The nanobody covered a surface of its target, a DUF3107 family protein from an Actinomycetes bacterium, where a largely hydrophobic helical face lay beside β-strands and their adjoining loops. All structures and binding outcomes described here were predicted by computation, and none was measured.

The target sequence was: MATKKSAETSRIEIRVSVTDSAREIVLESDTTRDEIIAAMNVAMNENSPLILTDHRGRQVIIPASKIGFVEITPPTERKVGFATL

The starting nanobody sequence was: QVQLQESGGGLVEAGGSLRLSCLGSGLNFNLLIVGWFRQAPGKEREFVASIFIKVGVGNYADSVKGRFTISRDNAKNTVYLQMSSLKPEDTAVYYCAGDSESEDLVWGQGTQVTVSS

In silico complex, binder last:
């Protein structure tokens, strides 16, 4: 069990702007960019919630009407000054 | 290469109007969503409005609902932000951003909007 197979190869940062808060929702996810884009398309085309799962399994559920923007940051552009732990 | 270019910023009195434009350029560019953001001095960047290109649905931050309208002209590859009833609090650099199905997020260079009393 000690190998880094596929689950960690490309952890992304997802930053979601919502219409009813100035505060962005920020999460790290093992989901691929293509999966996020597909989920956004479904949410907007069907007026259904966007469900995002972070790398710890926590879910964020955002009604389609409250999605402002979804920013996907590749691993090499991780925000340096945000959380340097 | 693929770029977004904002225009239409300037100085306007409170209560006035401006229309910002976000022009996309490049080949094979299939935008999914275009958003407007703004950043005032000493503050974090904040979401203003967005439009989902295929369905034409706009979403707005609560602070601008009823005053701002986002629209698109796909023939011109341009997204507009019509700003009305402007307040000094709307003073900021405004940026457009585009997310596509096949390419990383693209940001414009920003356009200054200054609302004076």
């Amino acid at each position: 069990m000690a190998t880094k197979k596929s689950a960690e190869t490309s952890r992304i940062e997802i930053r979601v702007s919502v219409t009813d808060s100035a505060r962005e929702i920020v999460l790290e996810s093992d989901t691929t960019r293509d999966e996020i884009i597909a989920a956004m398309n479904v949410a907007m085309n069907e007026n259904s919630p966007l469900i995002l799962t972070d790398h710890r399994g926590r879910q964020v559920i955002i009604p389609a009407s409250k999605i402002g923007f979804v920013e996907i940051t590749p691993p090499t552009e991780r925000k340096v000054g945000f959380a340097t732990l | 290469q693929v770029q977004l270019q904002e225009s239409g910023g300037g100085l306007v009195e409170a209560g006035g109007s401006l229309r910002l434009s976000c022009l996309g350029s490049g080949l094979n560019f299939n935008l999914l969503i275009v958003g407007w953001f703004r950043q005032a001095p000493g503050k974090e960047r904040e979401f203003v409005a967005s439009i989902f290109i295929k369905v034409g649905v706009g979403n707005y931050a609560d602070s601008v609902k009823g005053r701002f309208t986002i629209s698109r002209d796909n023939a011109k590859n341009t997204v507009y932000l019509q700003m009305s009833s402007l307040k000094p609090e709307d003073t900021a650099v405004y940026y457009c951003a585009g997310d596509s199905e096949s390419e990383d997020l693209v940001w414009g260079q920003g356009t200054q909007v200054t609302v004076s009393s």

Residues were numbered sequentially along each chain rather than by an antibody scheme. In the starting model, target Phe69 projected from a strand into a cluster formed by binder Ile33, Phe37, Phe47, Ala97, Asp99 and Leu105. Binder Ser50 and Asn59 hydrogen-bonded to the target backbone just before it, while Leu32 and Phe52 rested on the helix and CDR3 gathered around target Arg33. From the framework, Arg45 formed a salt bridge with target Glu71, and Asp62 met the target loop at Thr19 and Asp20. Each mutant was built on and compared with the baseline, the best design up to that point.

The first mutant, N59L, replaced the CDR2 asparagine that hydrogen-bonded to the backbone of target Ile67. It was a far poorer predicted binder and could not be placed reliably on the target. Leucine is close to asparagine in size but has no polar group in its side chain, so loss of the hydrogen bond was a likely cause.

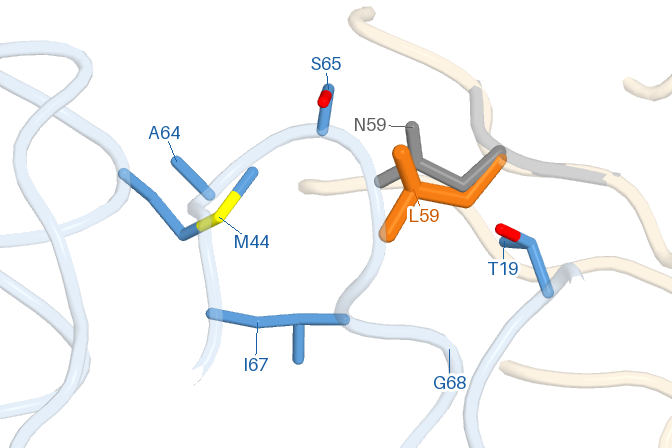
N59L overlaid on the baseline pose, with the old side chain in gray, the new one in orange and target residues, including Ile67 and Gly68, in blue. Dashes in these pictures mark polar contacts in a single prediction; a bond that most other predictions lack is treated as absent in the text.

N59T put a small hydroxyl-bearing residue at the same contact with target Ile67. Predicted binding was reduced, and the binding mode was uncertain. Threonine can form hydrogen bonds, but its shorter, branched side chain may not have reached the backbone as the amide did.

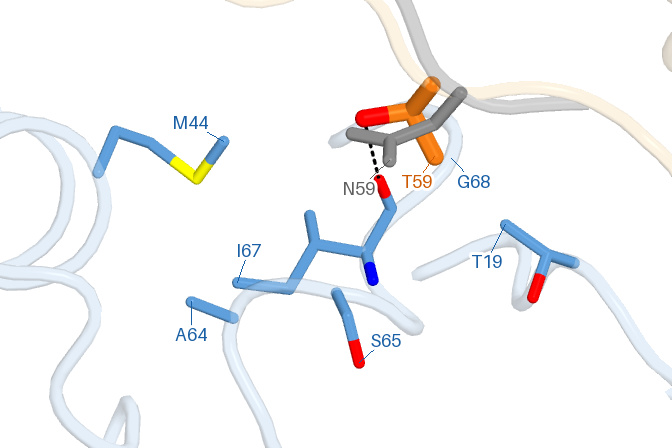
N59T near target Ala64, Ser65, Ile67 and Gly68.

G98T/S100K altered CDR3, where Gly98 grazed target Phe69 and the backbone of Ser100 hydrogen-bonded to target Arg33. The mutant came out behind in the prediction, with no dependable pose. Threonine may have restricted the loop, or lysine may have been repelled by the arginine, but the two effects were not separated.

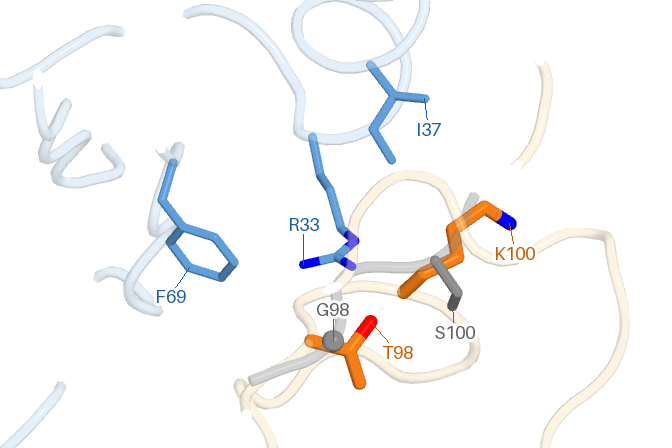
G98T/S100K with target Arg33, Ile37 and Phe69.

In CDR2, S50D exchanged the serine that hydrogen-bonded to the backbone of target Gly68 for an acidic residue. The change was predicted to be severely damaging, and no convincing complex emerged. A carboxylate cannot donate a hydrogen bond as a hydroxyl does, and its charge was probably costly to bury against the strand.

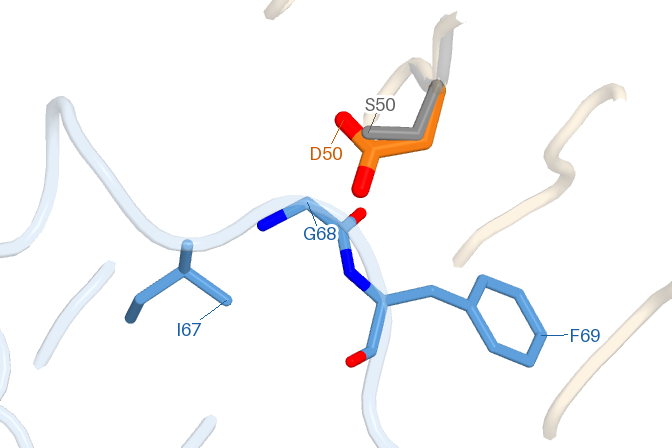
S50D overlaid on the baseline pose beside target Ile67, Gly68 and Phe69.

S50L/F52L/S100Y combined a change at that serine with changes at Phe52, which lay against target Met44, and Ser100, whose backbone bonded to target Arg33. It ranked far lower than the baseline, and its position on the target was unresolved. Removal of the Ser50 hydroxyl was one plausible cause, although no single change could be blamed.

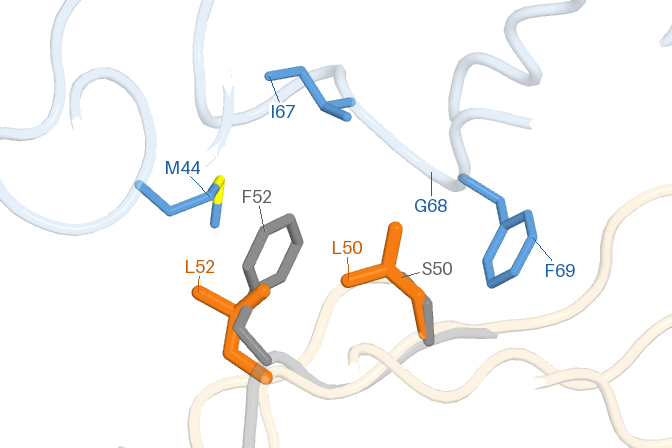
S50L and F52L on the baseline pose, with target Met44, Gly68 and Phe69.

L32M concerned the CDR1 leucine that nestled against Ile37 and Met40 of the target helix. Predicted binding was greatly reduced, leaving no trustworthy contacts to inspect. Because methionine is also hydrophobic, the result suggested that the site depended on the compact, branched shape of leucine, which a longer and more flexible chain did not reproduce.

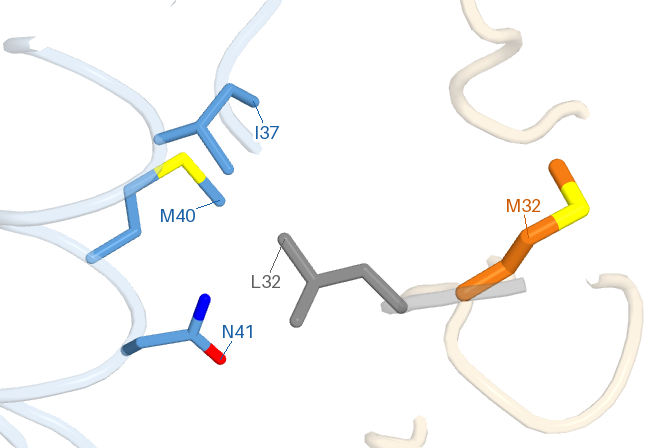
L32M on the baseline pose, facing target Ile37, Met40 and Asn41.

F52G removed the CDR2 side chain that covered target Met44. This mutant came out far behind in the prediction and lacked a well-defined pose. Glycine presumably left the methionine uncovered, and it may also have loosened the loop.

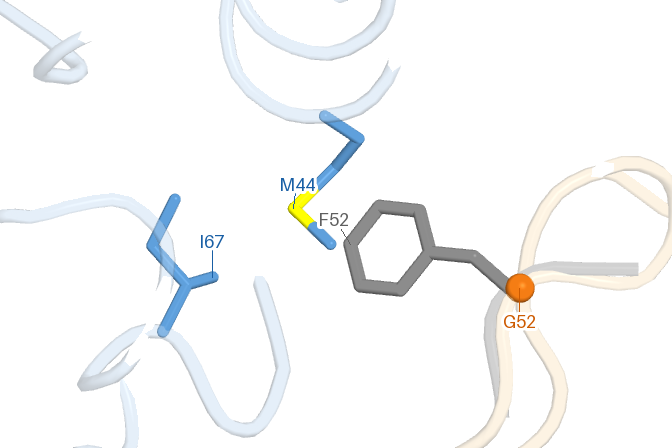
F52G superimposed on the baseline pose near target Met44 and Ile67.

F52L/E103L placed leucine both at that Met44 contact and at CDR3 Glu103, whose backbone hydrogen-bonded to target Arg33. The result was a poorer predicted binder with no reliable placement. A smaller hydrophobic surface at position 52, the loss of a negative charge near the arginine, or both could have been responsible.

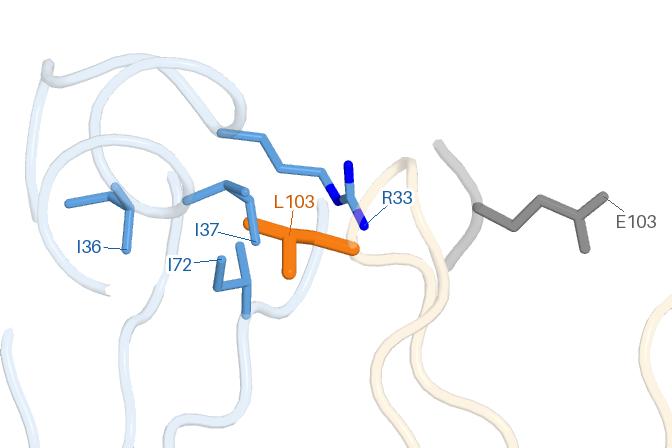
E103L on the baseline pose, with target Arg33, Ile36, Ile37 and Ile72.

S50Y/D104L replaced the serine bonded to target Gly68 and a CDR3 aspartate that only brushed target Arg33. Together the changes were predicted to be highly damaging, and the pose was again uncertain. Tyrosine was probably too large for the space beside the strand. Every mutant lacking Ser50 had fared badly, although only S50D tested that position alone.

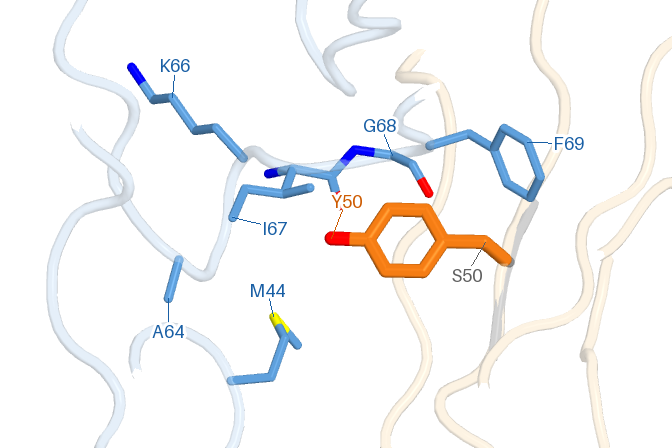
S50Y overlaid on the baseline pose among target Met44, Ile67, Gly68 and Phe69.

E101Y introduced an aromatic ring in CDR3, where Glu101 leaned on target Ile37 and hydrogen-bonded to target Arg33 through its backbone. Predicted binding was improved, and the mutant became the baseline. Tyr101 kept the backbone bond and both packed against and hydrogen-bonded to target Asn41. Elsewhere, binder Val55 gained contact with target Met44, and binder Asp104 formed a salt bridge with Arg33. The ring and its hydroxyl appeared to suit this polar site further along the helix, though the accompanying adjustments may also have helped.

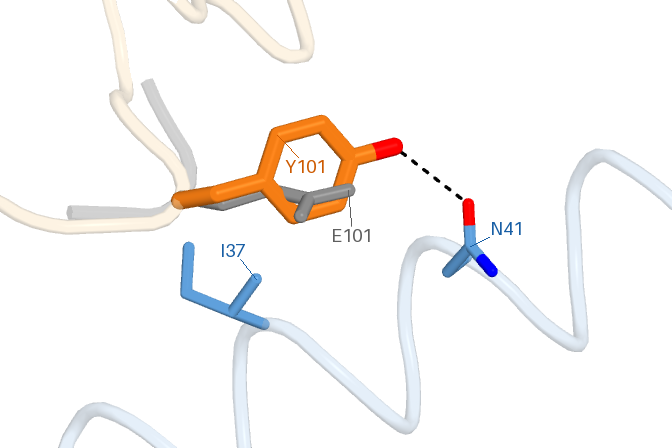
E101Y beside target Ile37 and Asn41.

D99L replaced a CDR3 aspartate that had paired with target Arg33 in the starting design but, in the new baseline, lay against target Ile37 and Phe69. The mutant came out ahead in the prediction and was carried forward. Leu99 reached target Met40, while the salt bridge between binder Asp104 and Arg33 was lost. Exchanging a charge for a hydrocarbon in these nonpolar surroundings probably outweighed that loss.

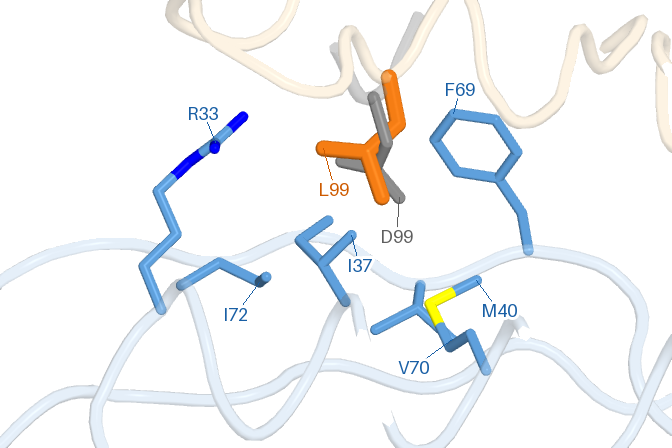
D99L among target Arg33, Ile37, Met40 and Phe69.

L32Y returned to the CDR1 leucine, which still contacted target Ile37 and Met40. It ranked far lower, and no credible pose was obtained. Taken with L32M, this pointed to a close steric fit against the helix that accepted neither a flexible chain nor a bulky ring.

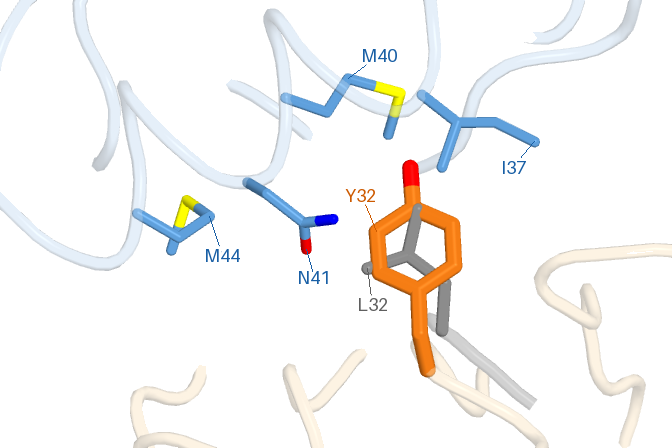
L32Y with target Ile37, Met40, Asn41 and Met44.

F52L was then made alone, in a baseline where Phe52 spanned target Met40 and Met44. Predicted binding was reduced. Leu52 retained only Met44, and although binder Ile33 also came to touch that residue, binder Leu32 lost its contact with target Ile37. The smaller side chain seemed to cover the helix less fully and to disturb the neighbouring packing.

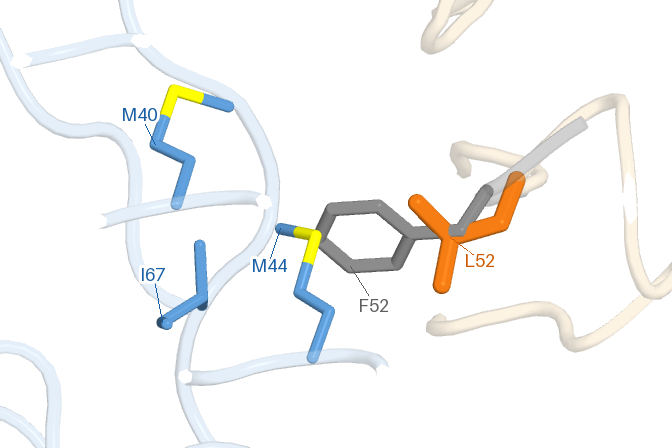
F52L near target Met40, Met44 and Ile67.

V55S/V57T/E103G involved two loops. In CDR2, Val55 made only glancing contact with target Asn45 and Val57 had no consistent partner, while in CDR3 the Glu103 backbone bonded to target Arg33. The combination was predicted to be advantageous and became the baseline. Ser55 skimmed target Met44, Thr57 remained without a partner, and Gly103 lightly touched target Arg33, Ile37 and Ile72. Arg33 lost its bonds to the backbone at binder positions 100, 101 and 103, but gained one to the Ser102 backbone and a salt bridge with Asp104. Binder Tyr101 also lost contact with Ile37. Glycine may have let CDR3 settle differently around the arginine, but the contacts did not establish which change mattered.

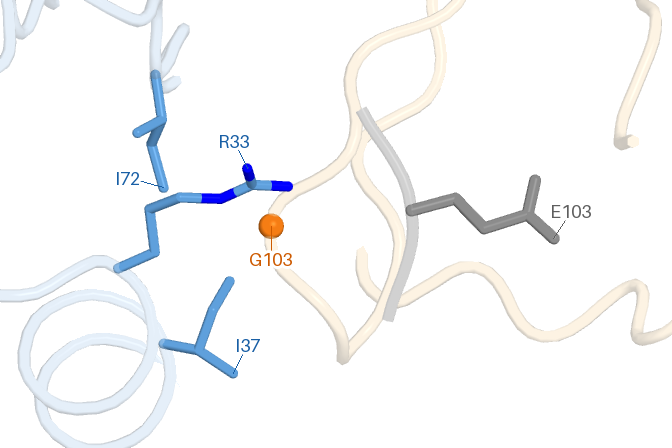
E103G with target Arg33, Ile37 and Ile72, the earlier binder superimposed on the new pose.

I33L/L105T changed a CDR1 and a CDR3 residue that both flanked target Phe69, with Leu105 also touching target Glu71. This mutant was a better predicted binder, and both changes were kept. The new side chains had the same partners as the old. Binder Trp107, however, gained a hydrogen bond to Glu71, Leu99 traded contact with target Ile72 for Phe69, and the Ser102 bond to target Arg33 disappeared. The benefit may have come from repacking around Phe69, with the smaller, polar threonine admitting Trp107 to the glutamate, although neither change was tested alone.

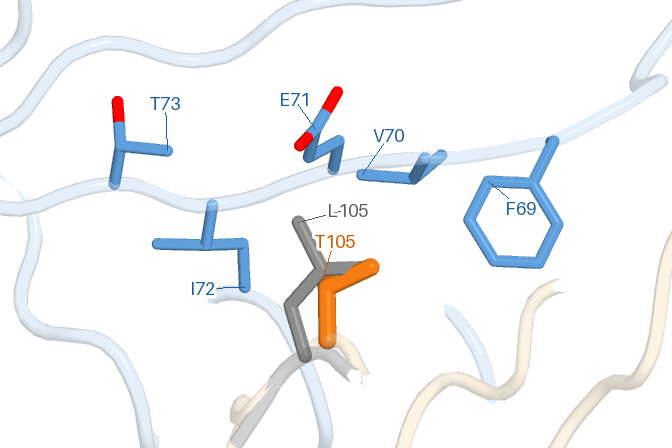
L105T alongside target Phe69, Val70, Glu71 and Ile72.

F52L was made again on this baseline, in which Phe52 still rested on target Met40 and Met44. Predicted binding was essentially unchanged, and the baseline kept its phenylalanine. Leu52 again contacted only Met44, while the binder Ser102 backbone regained its bond to target Arg33. This time Leu32 lost no contact, which suggested that the cost of a smaller residue at position 52 depended on the surrounding packing.

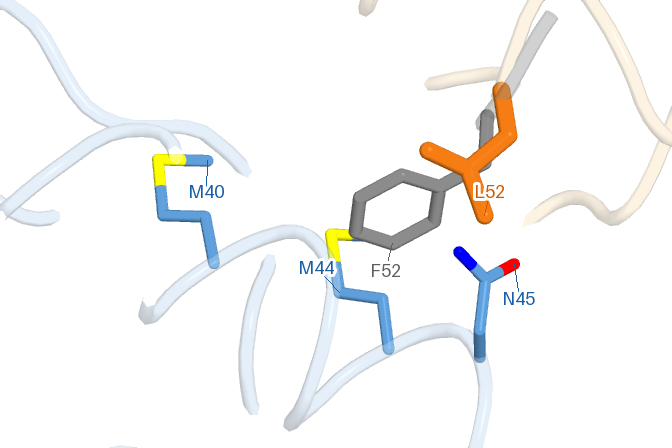
F52L near target Met40, Met44 and Asn45.

The best design overall carried I33L/V55S/V57T/D99L/E101Y/E103G/L105T. It was a far better predicted binder than the starting nanobody, and its interface was modelled with confidence.

Its sequence was: QVQLQESGGGLVEAGGSLRLSCLGSGLNFNLLLVGWFRQAPGKEREFVASIFIKSGTGNYADSVKGRFTISRDNAKNTVYLQMSSLKPEDTAVYYCAGLSYSGDTVWGQGTQVTVSS

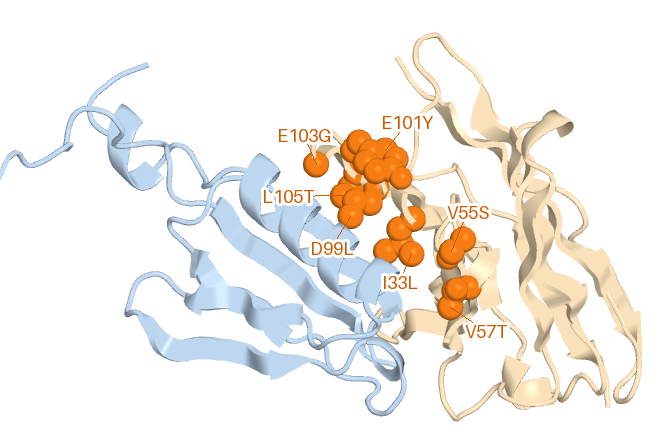
The whole final complex, with the target in pale blue, the binder in pale orange and the side chains that differed from the start as orange spheres.

Taken together, the predictions favored a binder that enclosed target Phe69 in nonpolar side chains, here Leu33, Phe37, Phe47, Ala97 and Leu99, and extended that surface onto Ile37, Met40 and Met44 of the target helix. Leucine was preferred to aspartate at binder position 99, between helix and strand, and to methionine or tyrosine at position 32. Position 52 called for a substantial hydrophobic side chain, with phenylalanine the dependable choice and leucine tolerated in only one background. Beside the backbone of target Ile67 and Gly68, the small hydrogen-bonding residues Asn59 and Ser50 were favored over every replacement tried.

At the rim, the predictions favored polar partners for the target's charges: binder Arg45 and Trp107 for Glu71, and the CDR3 backbone and Asp104 for Arg33. Tyrosine at binder position 101 was advantageous when introduced, although its contacts did not persist in the final model. The changes to avoid were charge or bulk at position 50, loss of the amide at 59, a differently shaped side chain at 32 and removal of the side chain at 52.